# Reading an antibody interface on an ApeI dehydratase-like protein

One threonine sat where both chains of an antibody met its target, touched by three different loops. It lies on a strand of an ApeI dehydratase-like domain-containing protein from Pseudomonadota. None of the structures or effects described here was tested experimentally; all are model predictions.

Target: MSLPDAQLIEHGDTAVRLRILAEAGLVHFQGHFPGTPILPGVAQVDWAIRFAQQYFSPAGSCERIEALKFNDRVLPGETLELRLDWSADKATLRFAYTADGQAKSSGKVVFNP

Starting antibody Fv: VH: QVQLQESGPGLVKPSETLSLTCTVSGFSVSSATVHWVRQAPGKGLEWLGVIDNQRRTNYNTPFTSRLTISVDTSKNQFSLKLSSVTAADTAVYYCAREKNSAFAHWGQGTLVTVSS VL: EIVLTQSPDFQSVTPKEKVTITCRASQSVKRWFHWYQQKPDQSPKLLIKHASELESGIPSRFSGSGSGTDFTLTINSLEAEDAATYYCQQTYSTIWTFGQGTKLEIK

Numbering runs sequentially along each chain, and antibody residues are labelled heavy or light. That threonine, target Thr79, initially touched heavy Asn100, light Trp32 and light His50. Around it, basic antibody side chains paired with target Asp5, Glu10, Glu23 and Glu81. Each mutant was built on the running best and compared with it.

## 1. Light W32L

After light W32L, the predicted affinity was lower. In CDR-L1, light Trp32 had rested against target Arg19, Ile20, Leu21 and Thr79. The leucine mutant could not be placed reliably, but a smaller side chain probably covered less of that patch. Tryptophan stayed.

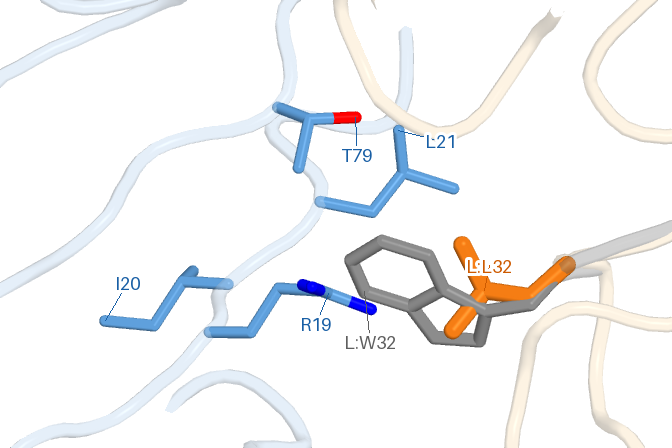
Light W32L laid onto the earlier pose, with the old side chain gray, the new one orange, and target Arg19, Ile20, Leu21 and Thr79 blue. These views use one predicted model apiece and draw its polar contacts as dashes; only those that persist from model to model count as bonds in the text.

## 2. Heavy N53Y

The binder with heavy N53Y was expected to bind far more avidly than the running best. In CDR-H2, asparagine had only grazed target Gly101. Tyrosine lay against that glycine and hydrogen-bonded to target Arg17, Glu81 and Thr98. Its longer reach apparently outweighed the loss of a hydrogen bond between light His50 and target Thr79. The mutation was carried forward.

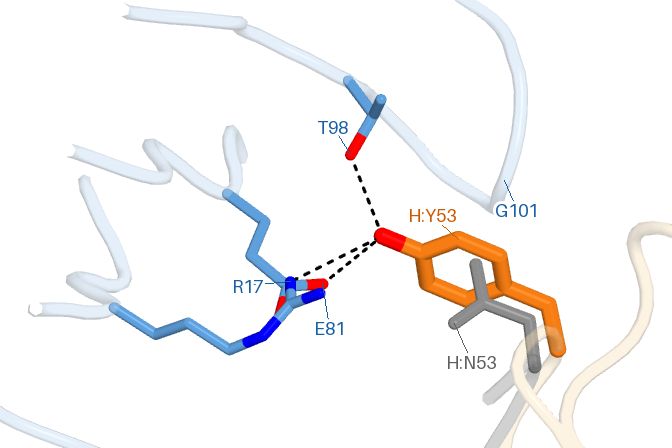
Heavy N53Y with target Arg17, Glu81, Thr98 and Gly101.

## 3. Heavy R56W

In the predictions, the heavy R56W mutant seemed to bind less strongly than the running best. This CDR-H2 arginine had formed salt bridges with target Glu10 and Glu81, despite sitting near the positive target Arg17. Tryptophan leaned on target Ile9 instead. Heavy Asp52 gained a salt bridge to target Arg17 but also neared target Glu81, so the exchange probably left charges less well matched. Arginine stayed.

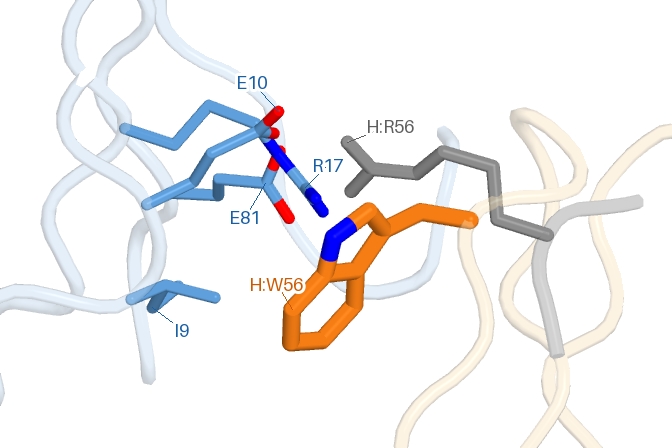
Heavy R56W with target Ile9, Glu10, Arg17 and Glu81.

## 4. Heavy S31G

In predicted binding, the heavy S31G mutant was essentially unchanged. The CDR-H1 serine had touched target Gly101 and hydrogen-bonded to target Gln102, whereas glycine merely brushed target Asp100 and Gly101. That hydrogen bond was apparently worth little. The running best kept serine.

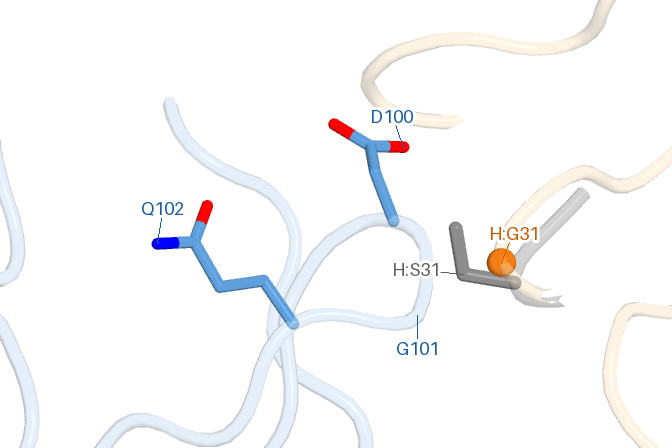
Heavy S31G with target Asp100, Gly101 and Gln102.

## 5. Heavy Y53T

Carrying heavy Y53T, the binder formed a modelled interaction far weaker than that of the running best. No dependable pose emerged. Threonine has a hydroxyl too, but like asparagine it was presumably too short to span target Gly101, Arg17, Glu81 and Thr98. Tyrosine was retained.

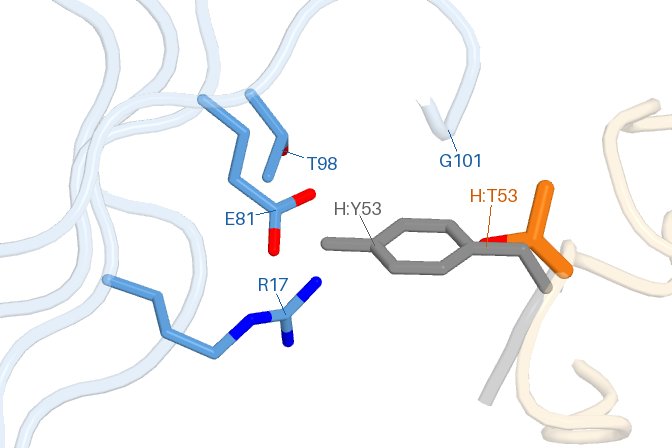
Heavy Y53T with target Arg17, Glu81, Thr98 and Gly101.

## 6. Light W32E

The predicted outcome of light W32E was a large loss of binding. The mutant's placement was uncertain, but glutamate would put a charge where the ring had covered target Ile20 and Leu21. That may explain why it cost more than leucine, which was at least hydrophobic. It was discarded.

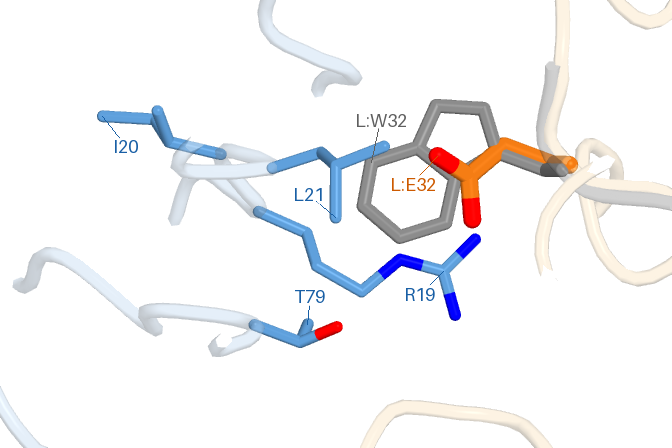
Light W32E laid onto the earlier pose, with target Arg19, Ile20, Leu21 and Thr79.

## 7. Heavy N100R

After heavy N100R, the computed affinity was much lower. The CDR-H3 asparagine had nestled against target Glu78 and hydrogen-bonded to the backbone of target Thr79, while its own backbone bonded to target Asp100. Arginine gave no trustworthy pose and was perhaps too long for this close fit, despite the nearby acids. Asparagine stayed.

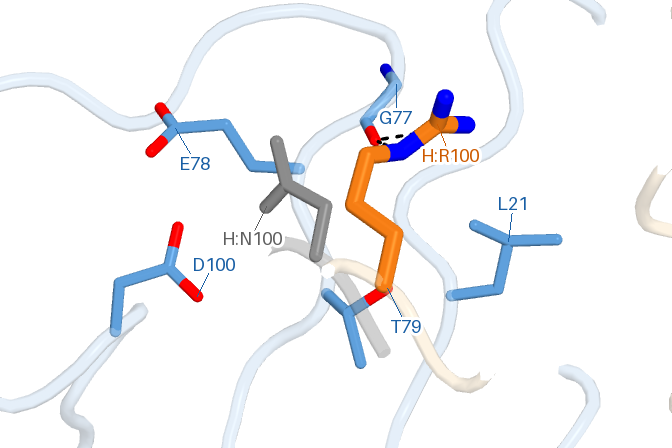
Heavy N100R with target Leu21, Gly77, Glu78, Thr79 and Asp100.

## 8. Heavy Q54S

The binder with heavy Q54S was expected to bind about as avidly as the running best. Glutamine had hydrogen-bonded to target Arg17, which serine hardly reached. Target Glu81 also lost its salt bridge to heavy Arg56 but gained contact with heavy Tyr53. These shifts either balanced or mattered little, and the mutation was not kept.

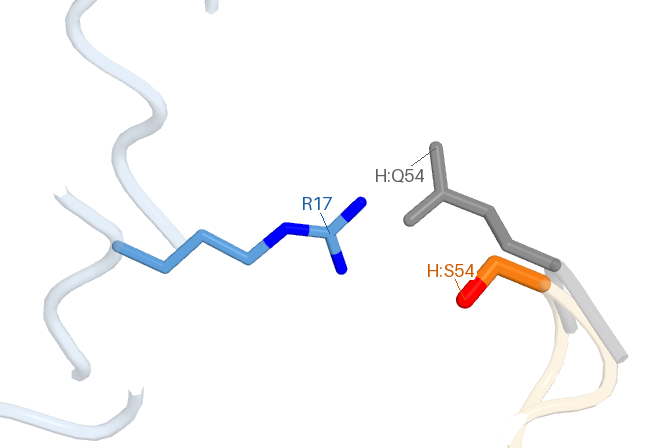
Heavy Q54S with target Arg17.

## 9. Heavy R56I, K99N and N100D

The mutant combining heavy R56I, K99N and N100D seemed, as modelled, to bind far less strongly than the running best. Its pose was unresolved. It removed the arginine paired with target Glu10 and Glu81 and the lysine beside target Asp100, and added an acid near target Glu78. Charge mismatch was a plausible cause, though no single mutation could be blamed. All three were dropped.

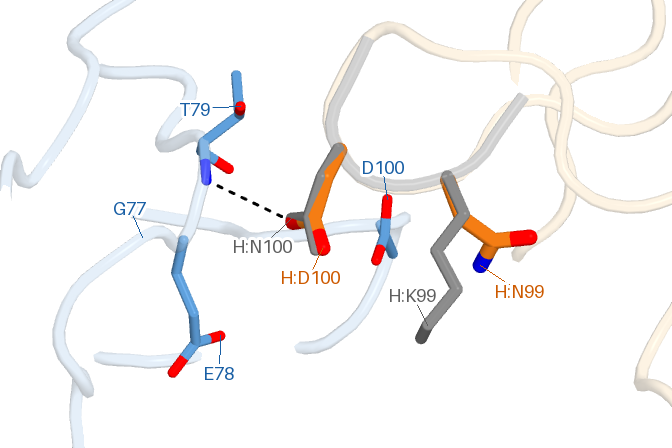
Heavy N100D and K99N with target Gly77, Glu78, Thr79 and Asp100.

## 10. Light H50D

In predicted binding, the light H50D mutant was severely impaired. The CDR-L2 histidine had lain against target Leu21. No reliable structure was obtained with aspartate, but a short, charged side chain was likely a poor partner for leucine. Histidine remained.

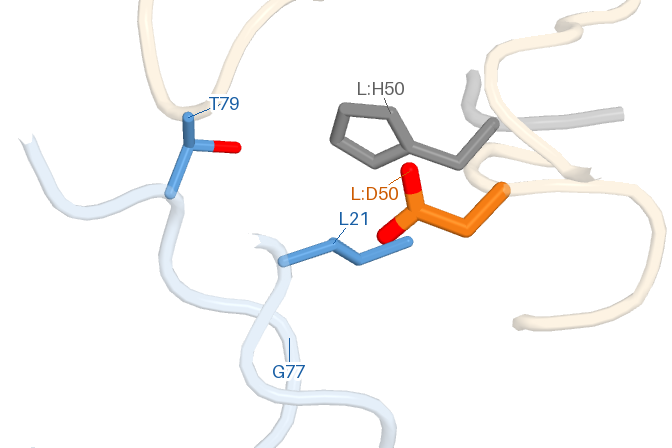
Light H50D with target Leu21, Gly77 and Thr79.

## 11. Light R31S

Carrying light R31S, the binder formed a weaker computed interaction than the running best did. Arginine had made a salt bridge with target Glu23, while serine scarcely touched that residue or target Leu21. Light Lys30 regained a salt bridge to target Asp5, seen in the starting design, but apparently could not compensate. The mutation was set aside.

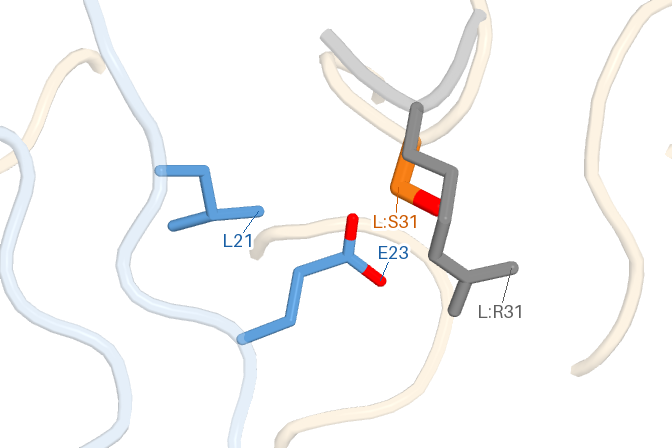
Light R31S with target Leu21 and Glu23.

## 12. Heavy E98N

The outcome of heavy E98N was a predicted loss of binding. Both glutamate and asparagine made only glancing contact from CDR-H3 with target Asp100, so the contacts did not explain the result. Glutamate stayed.

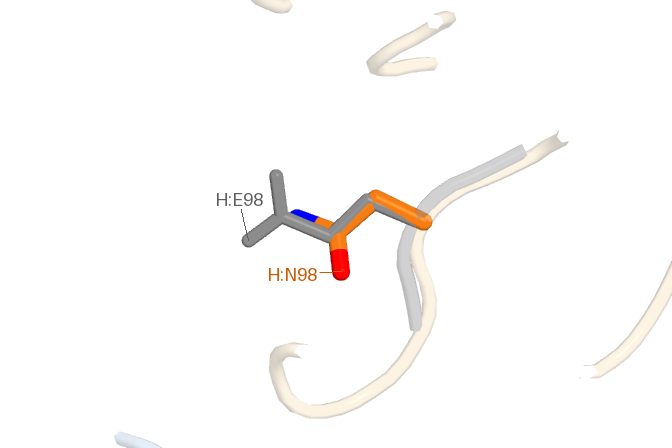
Heavy E98N, with no target residue close enough to be drawn.

## 13. Light T91V

After light T91V, the predicted affinity was higher. This CDR-L3 position hydrogen-bonded to target Arg19 through its backbone both before and after. Valine replaces a hydroxyl with a methyl, which may have settled the neighbouring loops, and light Lys30 gained its salt bridge to target Asp5. The mutant became the running best.

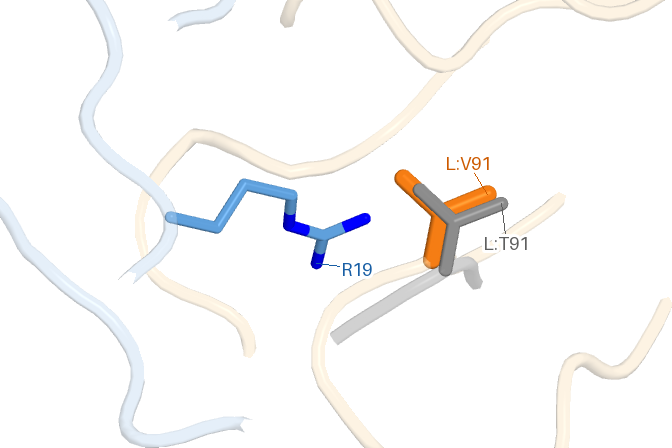
Light T91V with target Arg19.

## 14. Heavy R56K and F103L, light R31K

The binder with heavy R56K, heavy F103L and light R31K was expected to bind more avidly than the running best. Heavy Lys56 gave up arginine's salt bridge to target Glu10, but also its close approach to the like-charged target Arg17. Light Lys31 preserved the bridge to target Glu23, and neither residue at heavy position 103 touched the target consistently. Reduced repulsion or altered internal packing might have helped, but no mutation was tested alone. All three were carried forward.

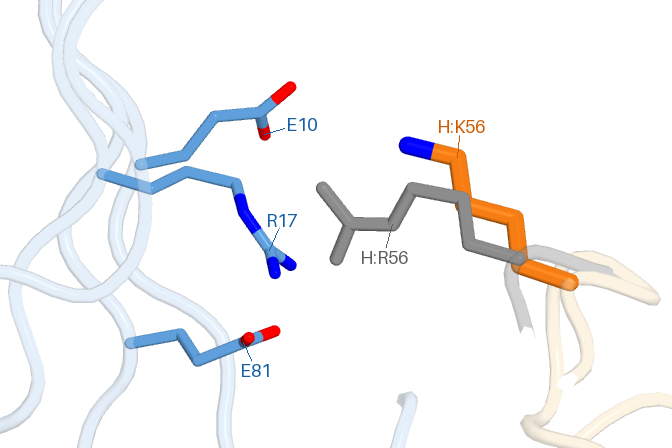
Heavy R56K with target Glu10, Arg17 and Glu81.

## 15. Light V91T

In the predictions, the light V91T mutant seemed to bind less strongly than the running best. The backbone hydrogen bond to target Arg19 persisted, and heavy Asn100 even gained contact with target Glu78. The contacts therefore offered no explanation, but valine had now been favored over threonine in two backgrounds, and it stayed.

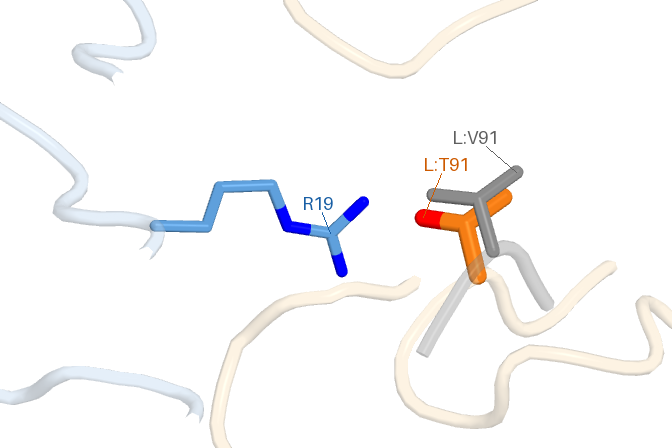
Light V91T with target Arg19.

## 16. Heavy S101E, light W32E and Y92E

With heavy S101E, light W32E and light Y92E, predicted binding was greatly impaired. Heavy Ser101 had hydrogen-bonded to target Thr79, light Trp32 had covered the adjoining patch, and light Tyr92 had rested on target Gln7. The mutant yielded no convincing pose and was rejected. Light W32E had been very costly alone, so the effects of the other two glutamates remained unknown.

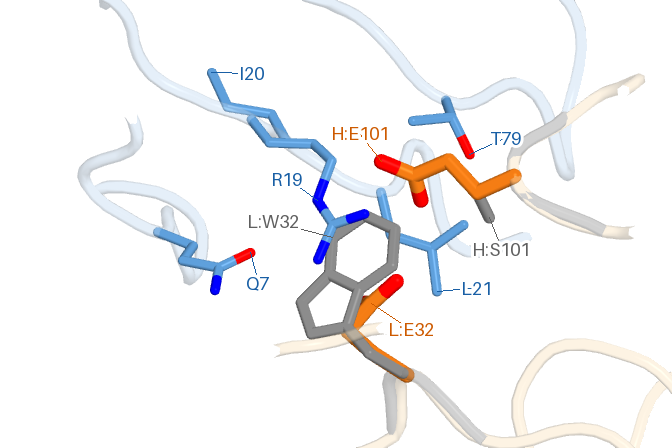
Light W32E and heavy S101E laid onto the earlier pose, with target Gln7, Arg19, Ile20, Leu21 and Thr79.

## What this target wants

The best design overall was mutant 14, predicted to bind far better than the start. It carried heavy N53Y, R56K and F103L, plus light R31K and T91V.

Final design: VH: QVQLQESGPGLVKPSETLSLTCTVSGFSVSSATVHWVRQAPGKGLEWLGVIDYQRKTNYNTPFTSRLTISVDTSKNQFSLKLSSVTAADTAVYYCAREKNSALAHWGQGTLVTVSS VL: EIVLTQSPDFQSVTPKEKVTITCRASQSVKKWFHWYQQKPDQSPKLLIKHASELESGIPSRFSGSGSGTDFTLTINSLEAEDAATYYCQQVYSTIWTFGQGTKLEIK

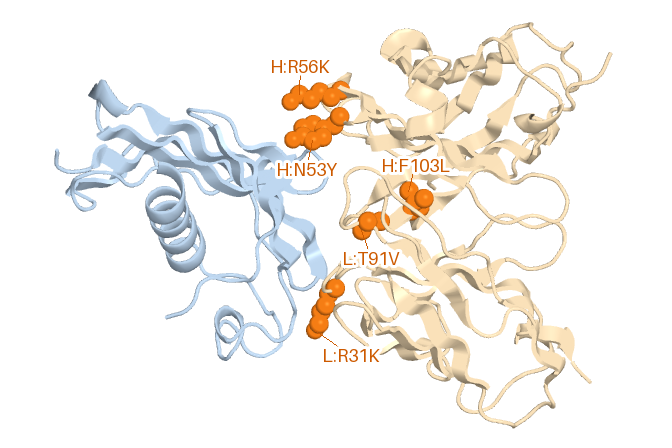
The final complex, with the target pale blue, the binder pale orange and side chains that differ from the start as orange spheres.

The predictions favored an aromatic anchor on each chain. Heavy Tyr53 lay on target Gly101 and hydrogen-bonded to target Glu81, while light Trp32 covered target Arg19 through Leu21, with light His50 alongside. In CDR-H3, the compact, polar heavy Asn100 suited the backbone of target Thr79.

Around this core, they favored a positive residue at light position 31, facing target Glu23, and valine at light position 91. Light Lys30 and heavy Lys99 paired with target Asp5 and Asp100, though neither was mutated alone. Heavy position 56 was basic in every running best, heavy position 98 preferred glutamate to asparagine, and heavy positions 31 and 54 tolerated smaller residues.

The predictions argued against shrinking either anchor, putting tryptophan at heavy position 56 or arginine at heavy position 100, and placing acids against the hydrophobic patch around target Leu21.